Nanobody mutations at a helical site on dihydroneopterin aldolase

A glutamate projects from a helix of dihydroneopterin aldolase, the target, from a Euryarchaeota archaeon, and meets the CDR2 loop of a 120-residue nanobody, the binder. However believable, the structures and binding effects described here are computed, not measured.

Target sequence: MTLAELSDALSMLVSQTYGQSSIVFLENASREVEIGIHDYEMGSTQPVRFDVYVAHEGDPSSPISDIDDVLNYEYLQESIEKVIHGERFGLLEQLASELLDCILEPDSAIAATVKISKTSIPGVEGSLGCCVTRFK

Starting nanobody: QVQLQESGGGLVQPGGSLRLSCAASGSTSNFSFMGWYRQTPGNQRELVATISKLGLTNYADSLKGRFTISRENAENTVYLQMNSLKPEDTAIYYCKYSELLDSGSYYDYWGQGTQVTVSS

The two are predicted to dock like this:
Amino acid sequence: MTLAELSDALSMLVSQTYGQSSIVFLENASREVEIGIHDYEMGSTQPVRFDVYVAHEGDPSSPISDIDDVLNYEYLQESIEKVIHGERFGLLEQLASELLDCILEPDSAIAATVKISKTSIPGVEGSLGCCVTRFK
Amino acid sequence: QVQLQESGGGLVQPGGSLRLSCAASGSTSNFSFMGWYRQTPGNQRELVATISKLGLTNYADSLKGRFTISRENAENTVYLQMNSLKPEDTAIYYCKYSELLDSGSYYDYWGQGTQVTVSS
Repeated sequence: MTLAELSDALSMLVSQTYGQSSIVFLENASREVEIGIHDYEMGSTQPVRFDVYVAHEGDPSSPISDIDDVLNYEYLQESIEKVIHGERFGLLEQLASELLDCILEPDSAIAATVKISKTSIPGVEGSLGCCVTRFK
Repeated sequence: QVQLQESGGGLVQPGGSLRLSCAASGSTSNFSFMGWYRQTPGNQRELVATISKLGLTNYADSLKGRFTISRENAENTVYLQMNSLKPEDTAIYYCKYSELLDSGSYYDYWGQGTQVTVSS
């Protein structure tokens, strides 16, 4: 529903500028992450949901045996793990910025959207997060 | 269960080099981070470097390119090349294997540690 709409929106925006592009994505990746500035967040982890979309100049006619850094779904998952295993961030926007740096590193990457949400906030039944789009 | 075997530590003069290695065996994961941490007496373990199966790396900011982590996936082995060693690099170096569980939590396996001593 809403996450599919984000992928479609990124694809449409990139296609208007670059003509042809493809979206590789990883949705609903939940991880235990150390993050936040509140006292109850210090010294412990909390569940954080990642939804990540990257647009690239991939050639869909490429042989199935070819490996493209951006087309490799494992790259998106490893990018999340890299950022989590690095320094601790106070704000979700800082985490998003580091994740975008990693995802956009391959030459074929054009743009990316990351949505990062805290899903278990005391006193909150929903989730709170940020959604950031960056062009390379 | 994952078992870690570290090697390569020892005594070296300032300016020298050492190469640490750590082999992971047992029930290893397709998605895993391996890396090195170090500890001096009275201090917490600090990050040195990590590396994923695809070669994505983290380094402690203070190391400024003196250390290089690499990974041999066929053997599930990581290496830490330490160059231009200084007395402040003296520490116990621990290998870590971090695996993602189905719950979204991480389980960390630690090696026994290897002593690196930099002195004349």

Numbering runs sequentially along each chain, without an antibody scheme. The glutamate is target Glu78. Each design is made from the incumbent, the best design so far, which is initially the starting nanobody.

F33Y adds a hydroxyl to a CDR1 ring that rests against target Glu81, Lys82 and His85. Following this mutation, the complex is predicted to be less stable. No reliable binding arrangement emerges, so contacts cannot explain the loss.

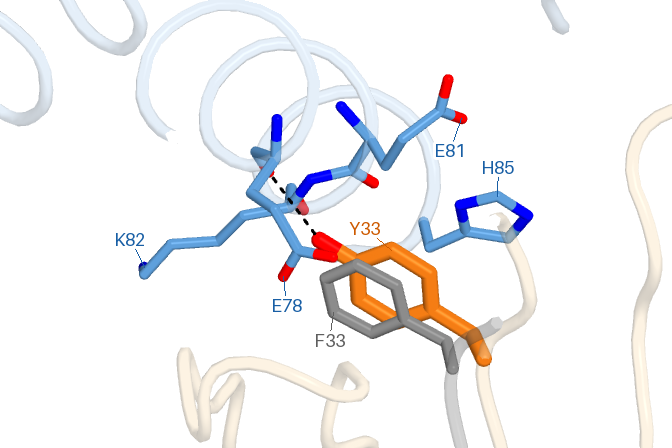
F33Y beside target Glu78, Glu81, Lys82 and His85, with the old side chain gray, the new one orange and target residues blue. Only one of the repeated predictions is pictured each time, with dashes for its possible hydrogen bonds; the discussion ignores those that don't recur across predictions.

L54V shortens a CDR2 leucine that lies against target Glu74 and Glu78 and hydrogen-bonds to Glu78 through its backbone. As modelled, it may render the binder far less potent at binding than the incumbent. Valine branches close to the backbone and perhaps cannot reach as far along the helix.

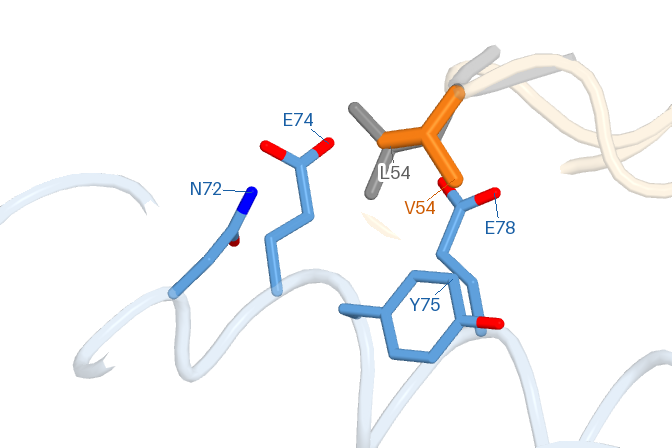
L54V beside target Glu74, Tyr75 and Glu78.

S52H replaces a CDR2 serine that hydrogen-bonds to target Glu78. It is expected to impair binding severely. The variant cannot be placed with confidence, but a ring may be too large for the serine's spot.

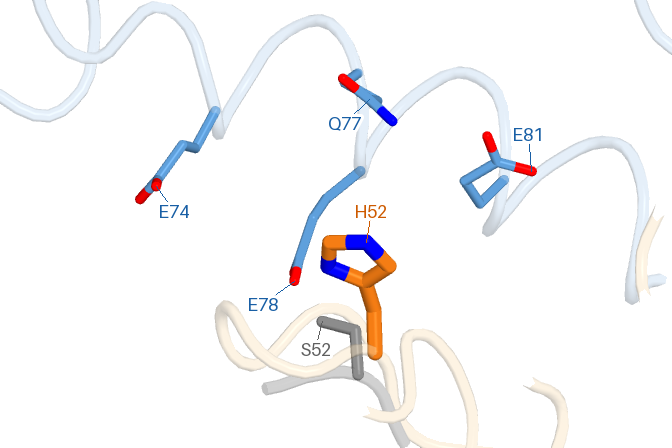
S52H laid onto the incumbent's pose, near target Gln77, Glu78 and Glu81.

K53Q+G104R changes residues whose backbones hydrogen-bond to the target, CDR2 Lys53 to Glu78 and CDR3 Gly104 to the backbone of Glu32. In silico, the pair should lower affinity sharply. Either losing a positive charge near an acidic helix or crowding the backbone pairing could be responsible.

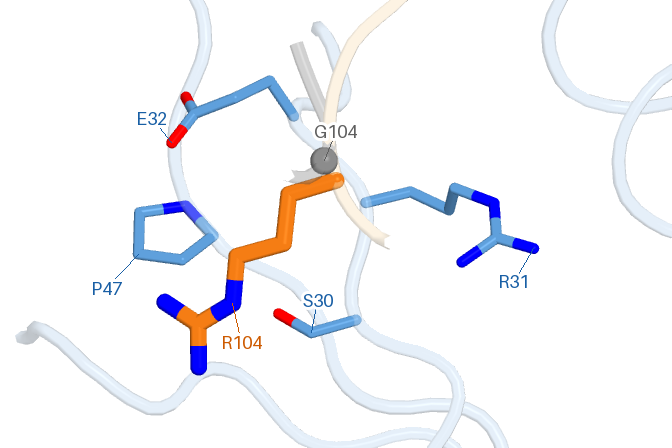
G104R laid onto the incumbent's pose, near target Ser30, Arg31 and Glu32.

N58S+L100I alters CDR2 Asn58, which hydrogen-bonds to target Lys82 and touches Gly86, and CDR3 Leu100, which leans on target Arg31. The combination is predicted to disfavor complex formation strongly. Serine may be too short to keep those bonds, though the isoleucine could also be at fault.

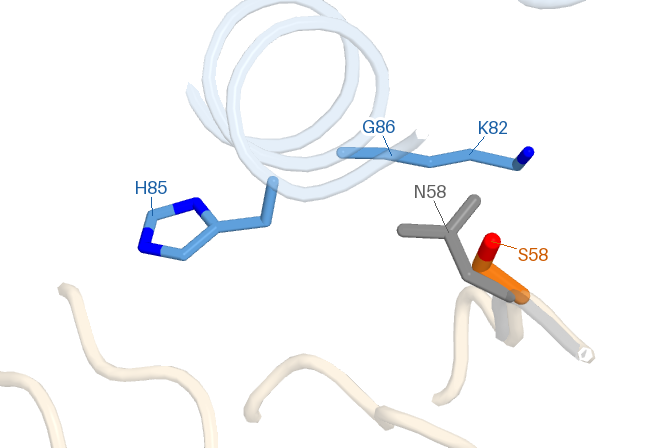
N58S laid onto the incumbent's pose, near target Lys82, His85 and Gly86.

G55R modifies a CDR2 glycine that only grazes target Glu78, and predicted affinity falls steeply. A positive charge looks attractive near glutamates, but the loop may need glycine's small size or backbone freedom.

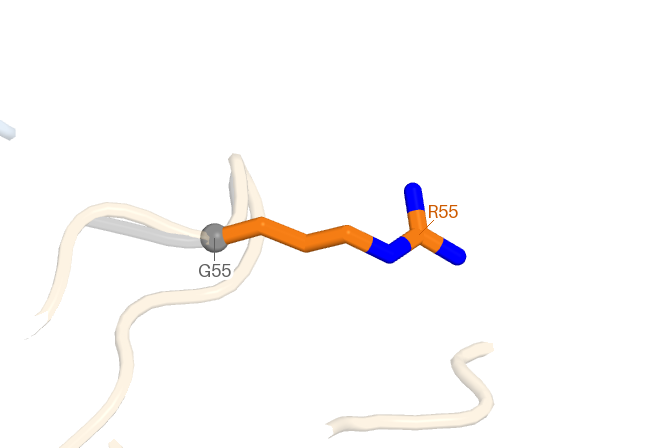
G55R, with no target residue close enough to draw.

G55K puts lysine at that same glycine on the fringe of target Glu78. The modelled complex is much less stable. Its agreement with arginine suggests that glycine shapes the loop, although only long, positive replacements have been tried.

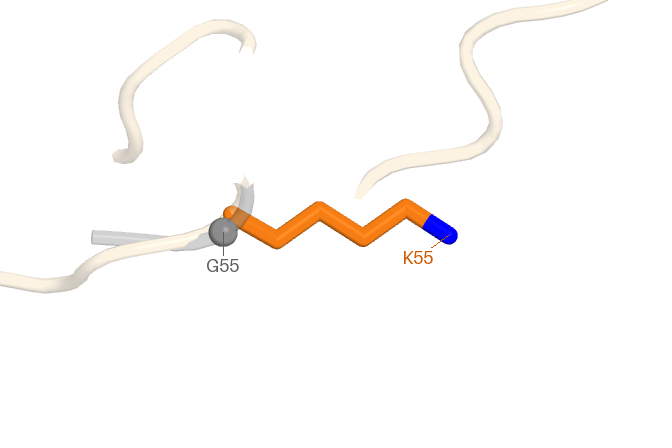
G55K laid onto the incumbent's pose, with no target residue close enough to draw.

L54G+G104D removes the binder side chain lying against target Glu74 and Glu78, and puts an acid at the glycine paired with target Glu32. This is expected to leave the nanobody a far weaker binder than the incumbent. Lost packing and repulsion from Glu32 are both plausible causes.

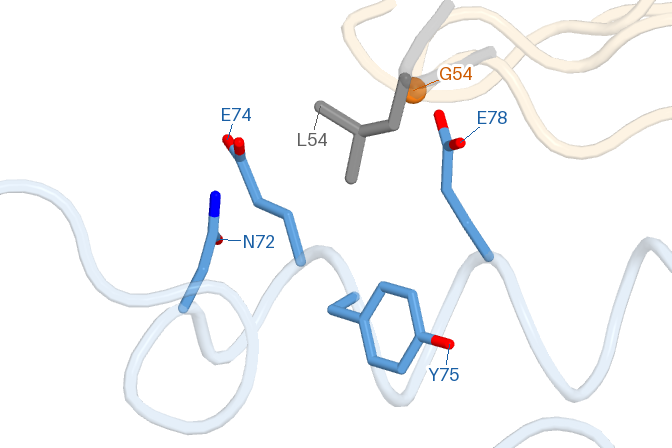
L54G laid onto the incumbent's pose, near target Glu74, Tyr75 and Glu78.

F31I swaps a CDR1 ring that contacts target Gln77 for a branched aliphatic chain. It is predicted to improve binding, and this design becomes the incumbent. Binder Ile31 keeps Gln77 and also reaches target Glu81, perhaps because its compact shape fits the helix more closely.

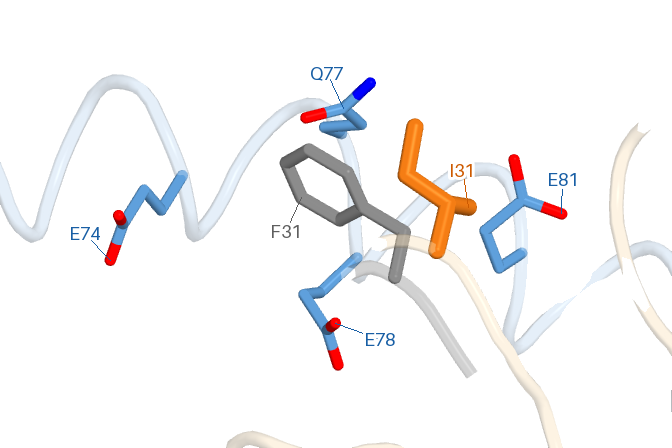
F31I beside target Glu74, Gln77, Glu78 and Glu81.

T50I+S105D changes CDR2 Thr50, which brushes target His85, and CDR3 Ser105, which just reaches target Glu32. In silico, it should lower affinity greatly. Aspartate may repel Glu32, or isoleucine may crowd His85; the paired design cannot distinguish these.

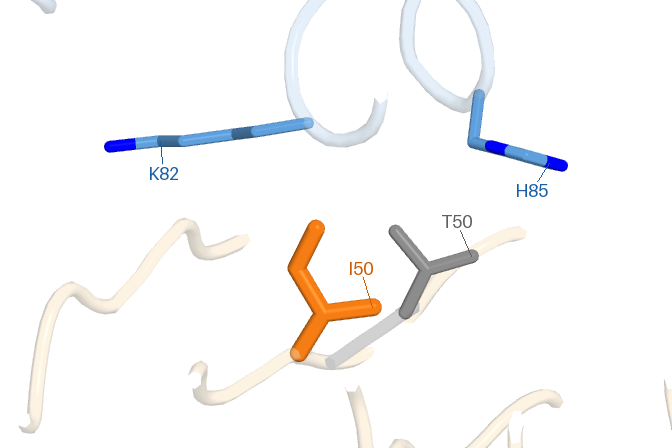
T50I beside target Lys82 and His85.

S52T adds a methyl group to the binder serine that hydrogen-bonds to target Glu78. As modelled, it likely favors complex formation, and it joins F31I in the incumbent. Thr52 keeps the bond and nestles against target Glu78, Glu81 and Lys82. Binder Tyr106 gains a hydrogen bond to target His85, while binder Ile31 loses contact with Glu81, and Phe33 with Glu81 and Lys82. Threonine seems to fill a small space while preserving the hydroxyl, which the bulkier histidine lacks.

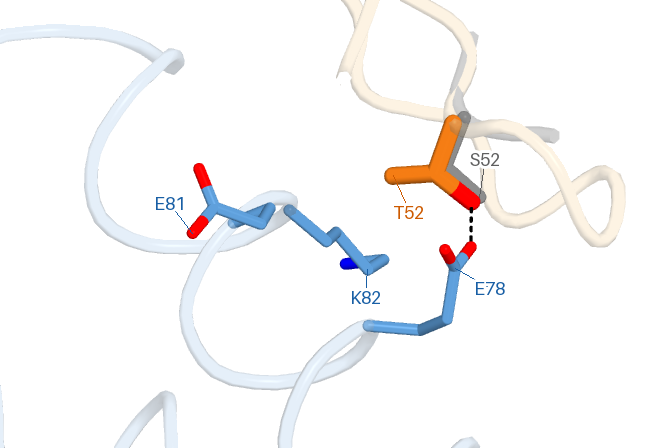
S52T beside target Glu78, Glu81 and Lys82.

L54P+L56Y replaces CDR2 Leu54, on target Glu74 and Glu78, and Leu56, on target Tyr75, Glu78 and Lys82. With these changes, computed affinity drops a long way. Proline has no amide hydrogen to offer Glu78, and tyrosine may be too bulky, so either could disturb the loop.

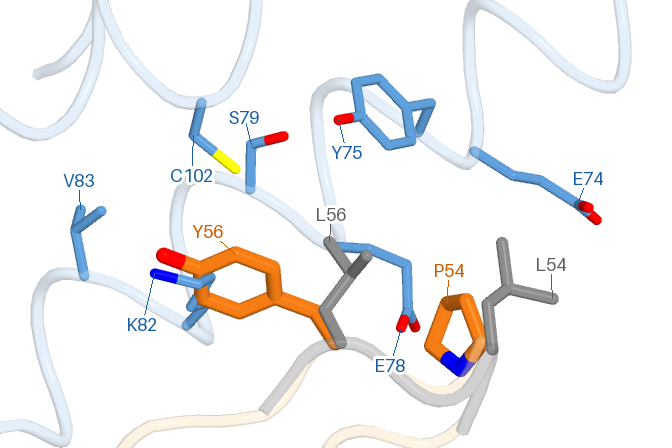
L54P+L56Y laid onto the incumbent's pose, near target Glu74, Tyr75, Glu78 and Lys82.

K53D+L54I mutates neighboring binder residues whose backbones hold target Glu78. Following the change, the complex is expected to be far less stable. Aspartate may repel the glutamate, while isoleucine shares the early branching of valine and may fit just as poorly.

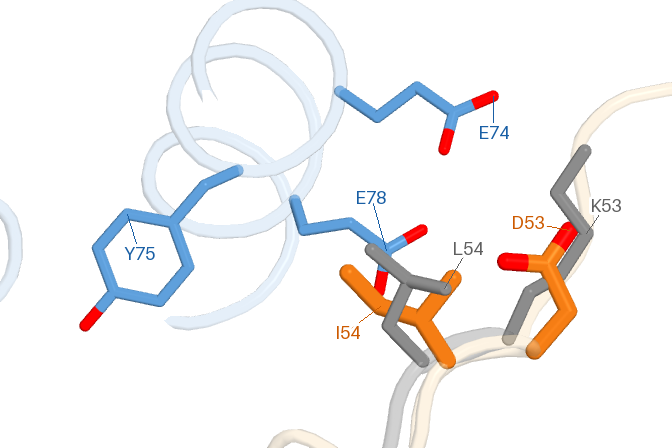
K53D+L54I laid onto the incumbent's pose, near target Glu74, Tyr75 and Glu78.

N58D makes an acid of the binder amide that hydrogen-bonds to the backbone of target Lys82 and touches Gly86. It is predicted to make the binder less potent at binding than the incumbent. Asp58 touches Lys82 but loses both earlier interactions, and framework Leu47 loses contact with target Glu87. The likely reason is that aspartate's side chain cannot donate a hydrogen bond to a backbone carbonyl.

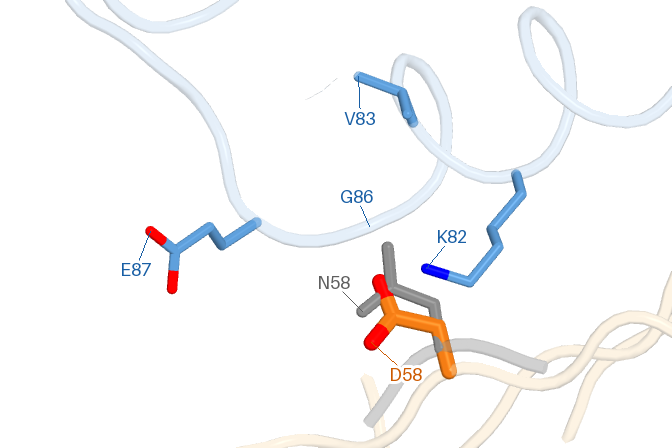
N58D beside target Lys82, Val83, Gly86 and Glu87.

F33Y+L54M changes binder Phe33, now resting only on target His85, and Leu54, still on target Glu74 and Glu78. Together they are expected to improve binding, and both are carried forward. Tyr33 stays against His85 and adds a hydrogen bond to it, while Met54 keeps the leucine's contacts and extends to target Tyr75. Framework Asp61 now rests against target Glu87, and binder Tyr106 leaves target Ile84.

Methionine's long, unbranched chain may supply reach that valine, isoleucine, glycine and proline lack. F33Y alone is unfavorable in the starting nanobody, so its effect may depend on Ile31, Thr52 or Met54, or the methionine may outweigh its cost. Neither mutation can be credited separately.

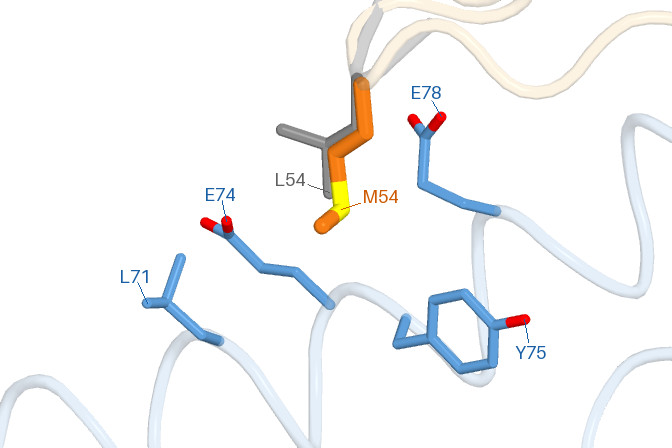
L54M beside target Leu71, Glu74, Tyr75 and Glu78.

S32Y+G104A enlarges CDR1 Ser32, which skims target Glu78 and Glu81, and the CDR3 glycine paired with target Glu32. In silico, this should reduce affinity drastically. There is no dependable pose to inspect, but either added bulk could crowd the interface. Every replacement of Gly104 comes with another mutation, so its own effect remains uncertain.

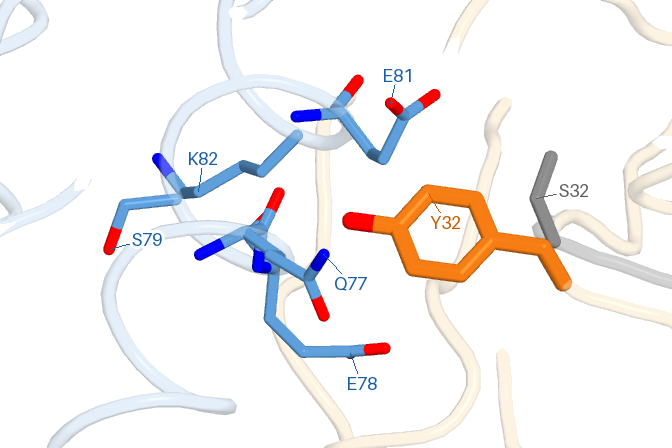
S32Y laid onto the incumbent's pose, near target Gln77, Glu78 and Glu81.

The best design overall is F31I+F33Y+S52T+L54M. It is predicted to bind far better than the starting nanobody, and its interface is modelled with confidence.

Final nanobody: QVQLQESGGGLVQPGGSLRLSCAASGSTSNISYMGWYRQTPGNQRELVATITKMGLTNYADSLKGRFTISRENAENTVYLQMNSLKPEDTAIYYCKYSELLDSGSYYDYWGQGTQVTVSS

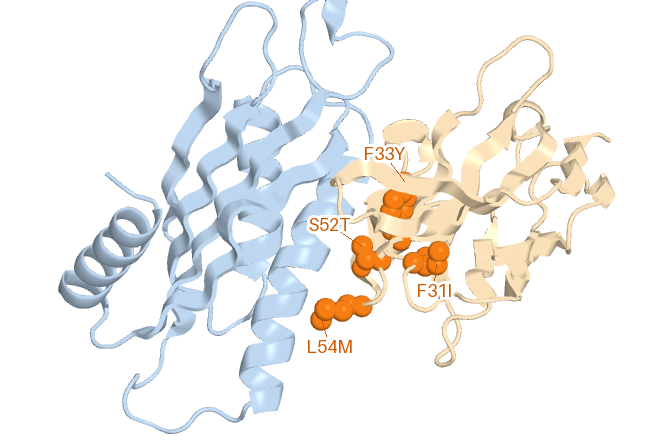
The final complex, with the target pale blue, the binder pale orange and side chains that differ from the start as orange spheres.

The predictions favor a binder that holds target Glu78 with a small hydroxyl side chain at binder position 52, preferably threonine, and with the backbone of positions 53 and 54. Flexible hydrophobic chains, Met54 and Leu56, cover the helix around target Tyr75, and an amide at 58 bonds to the backbone of target Lys82. Binder Tyr33 and Tyr106 bring rings and hydroxyls to target His85, and isoleucine is preferred to phenylalanine at 31. At the edges, binder Leu100 and Gly104 meet target Arg31 and Glu32, while framework Leu47 and Asp61 meet target Glu87.

The predictions disfavor histidine at binder position 52, a short branched chain at 54, long positive chains in place of Gly55 and an acid at 58. On the weaker evidence of paired mutations, they also favor keeping Gly104, avoiding glycine or proline at 54, and keeping new acids away from target Glu32 and Glu78.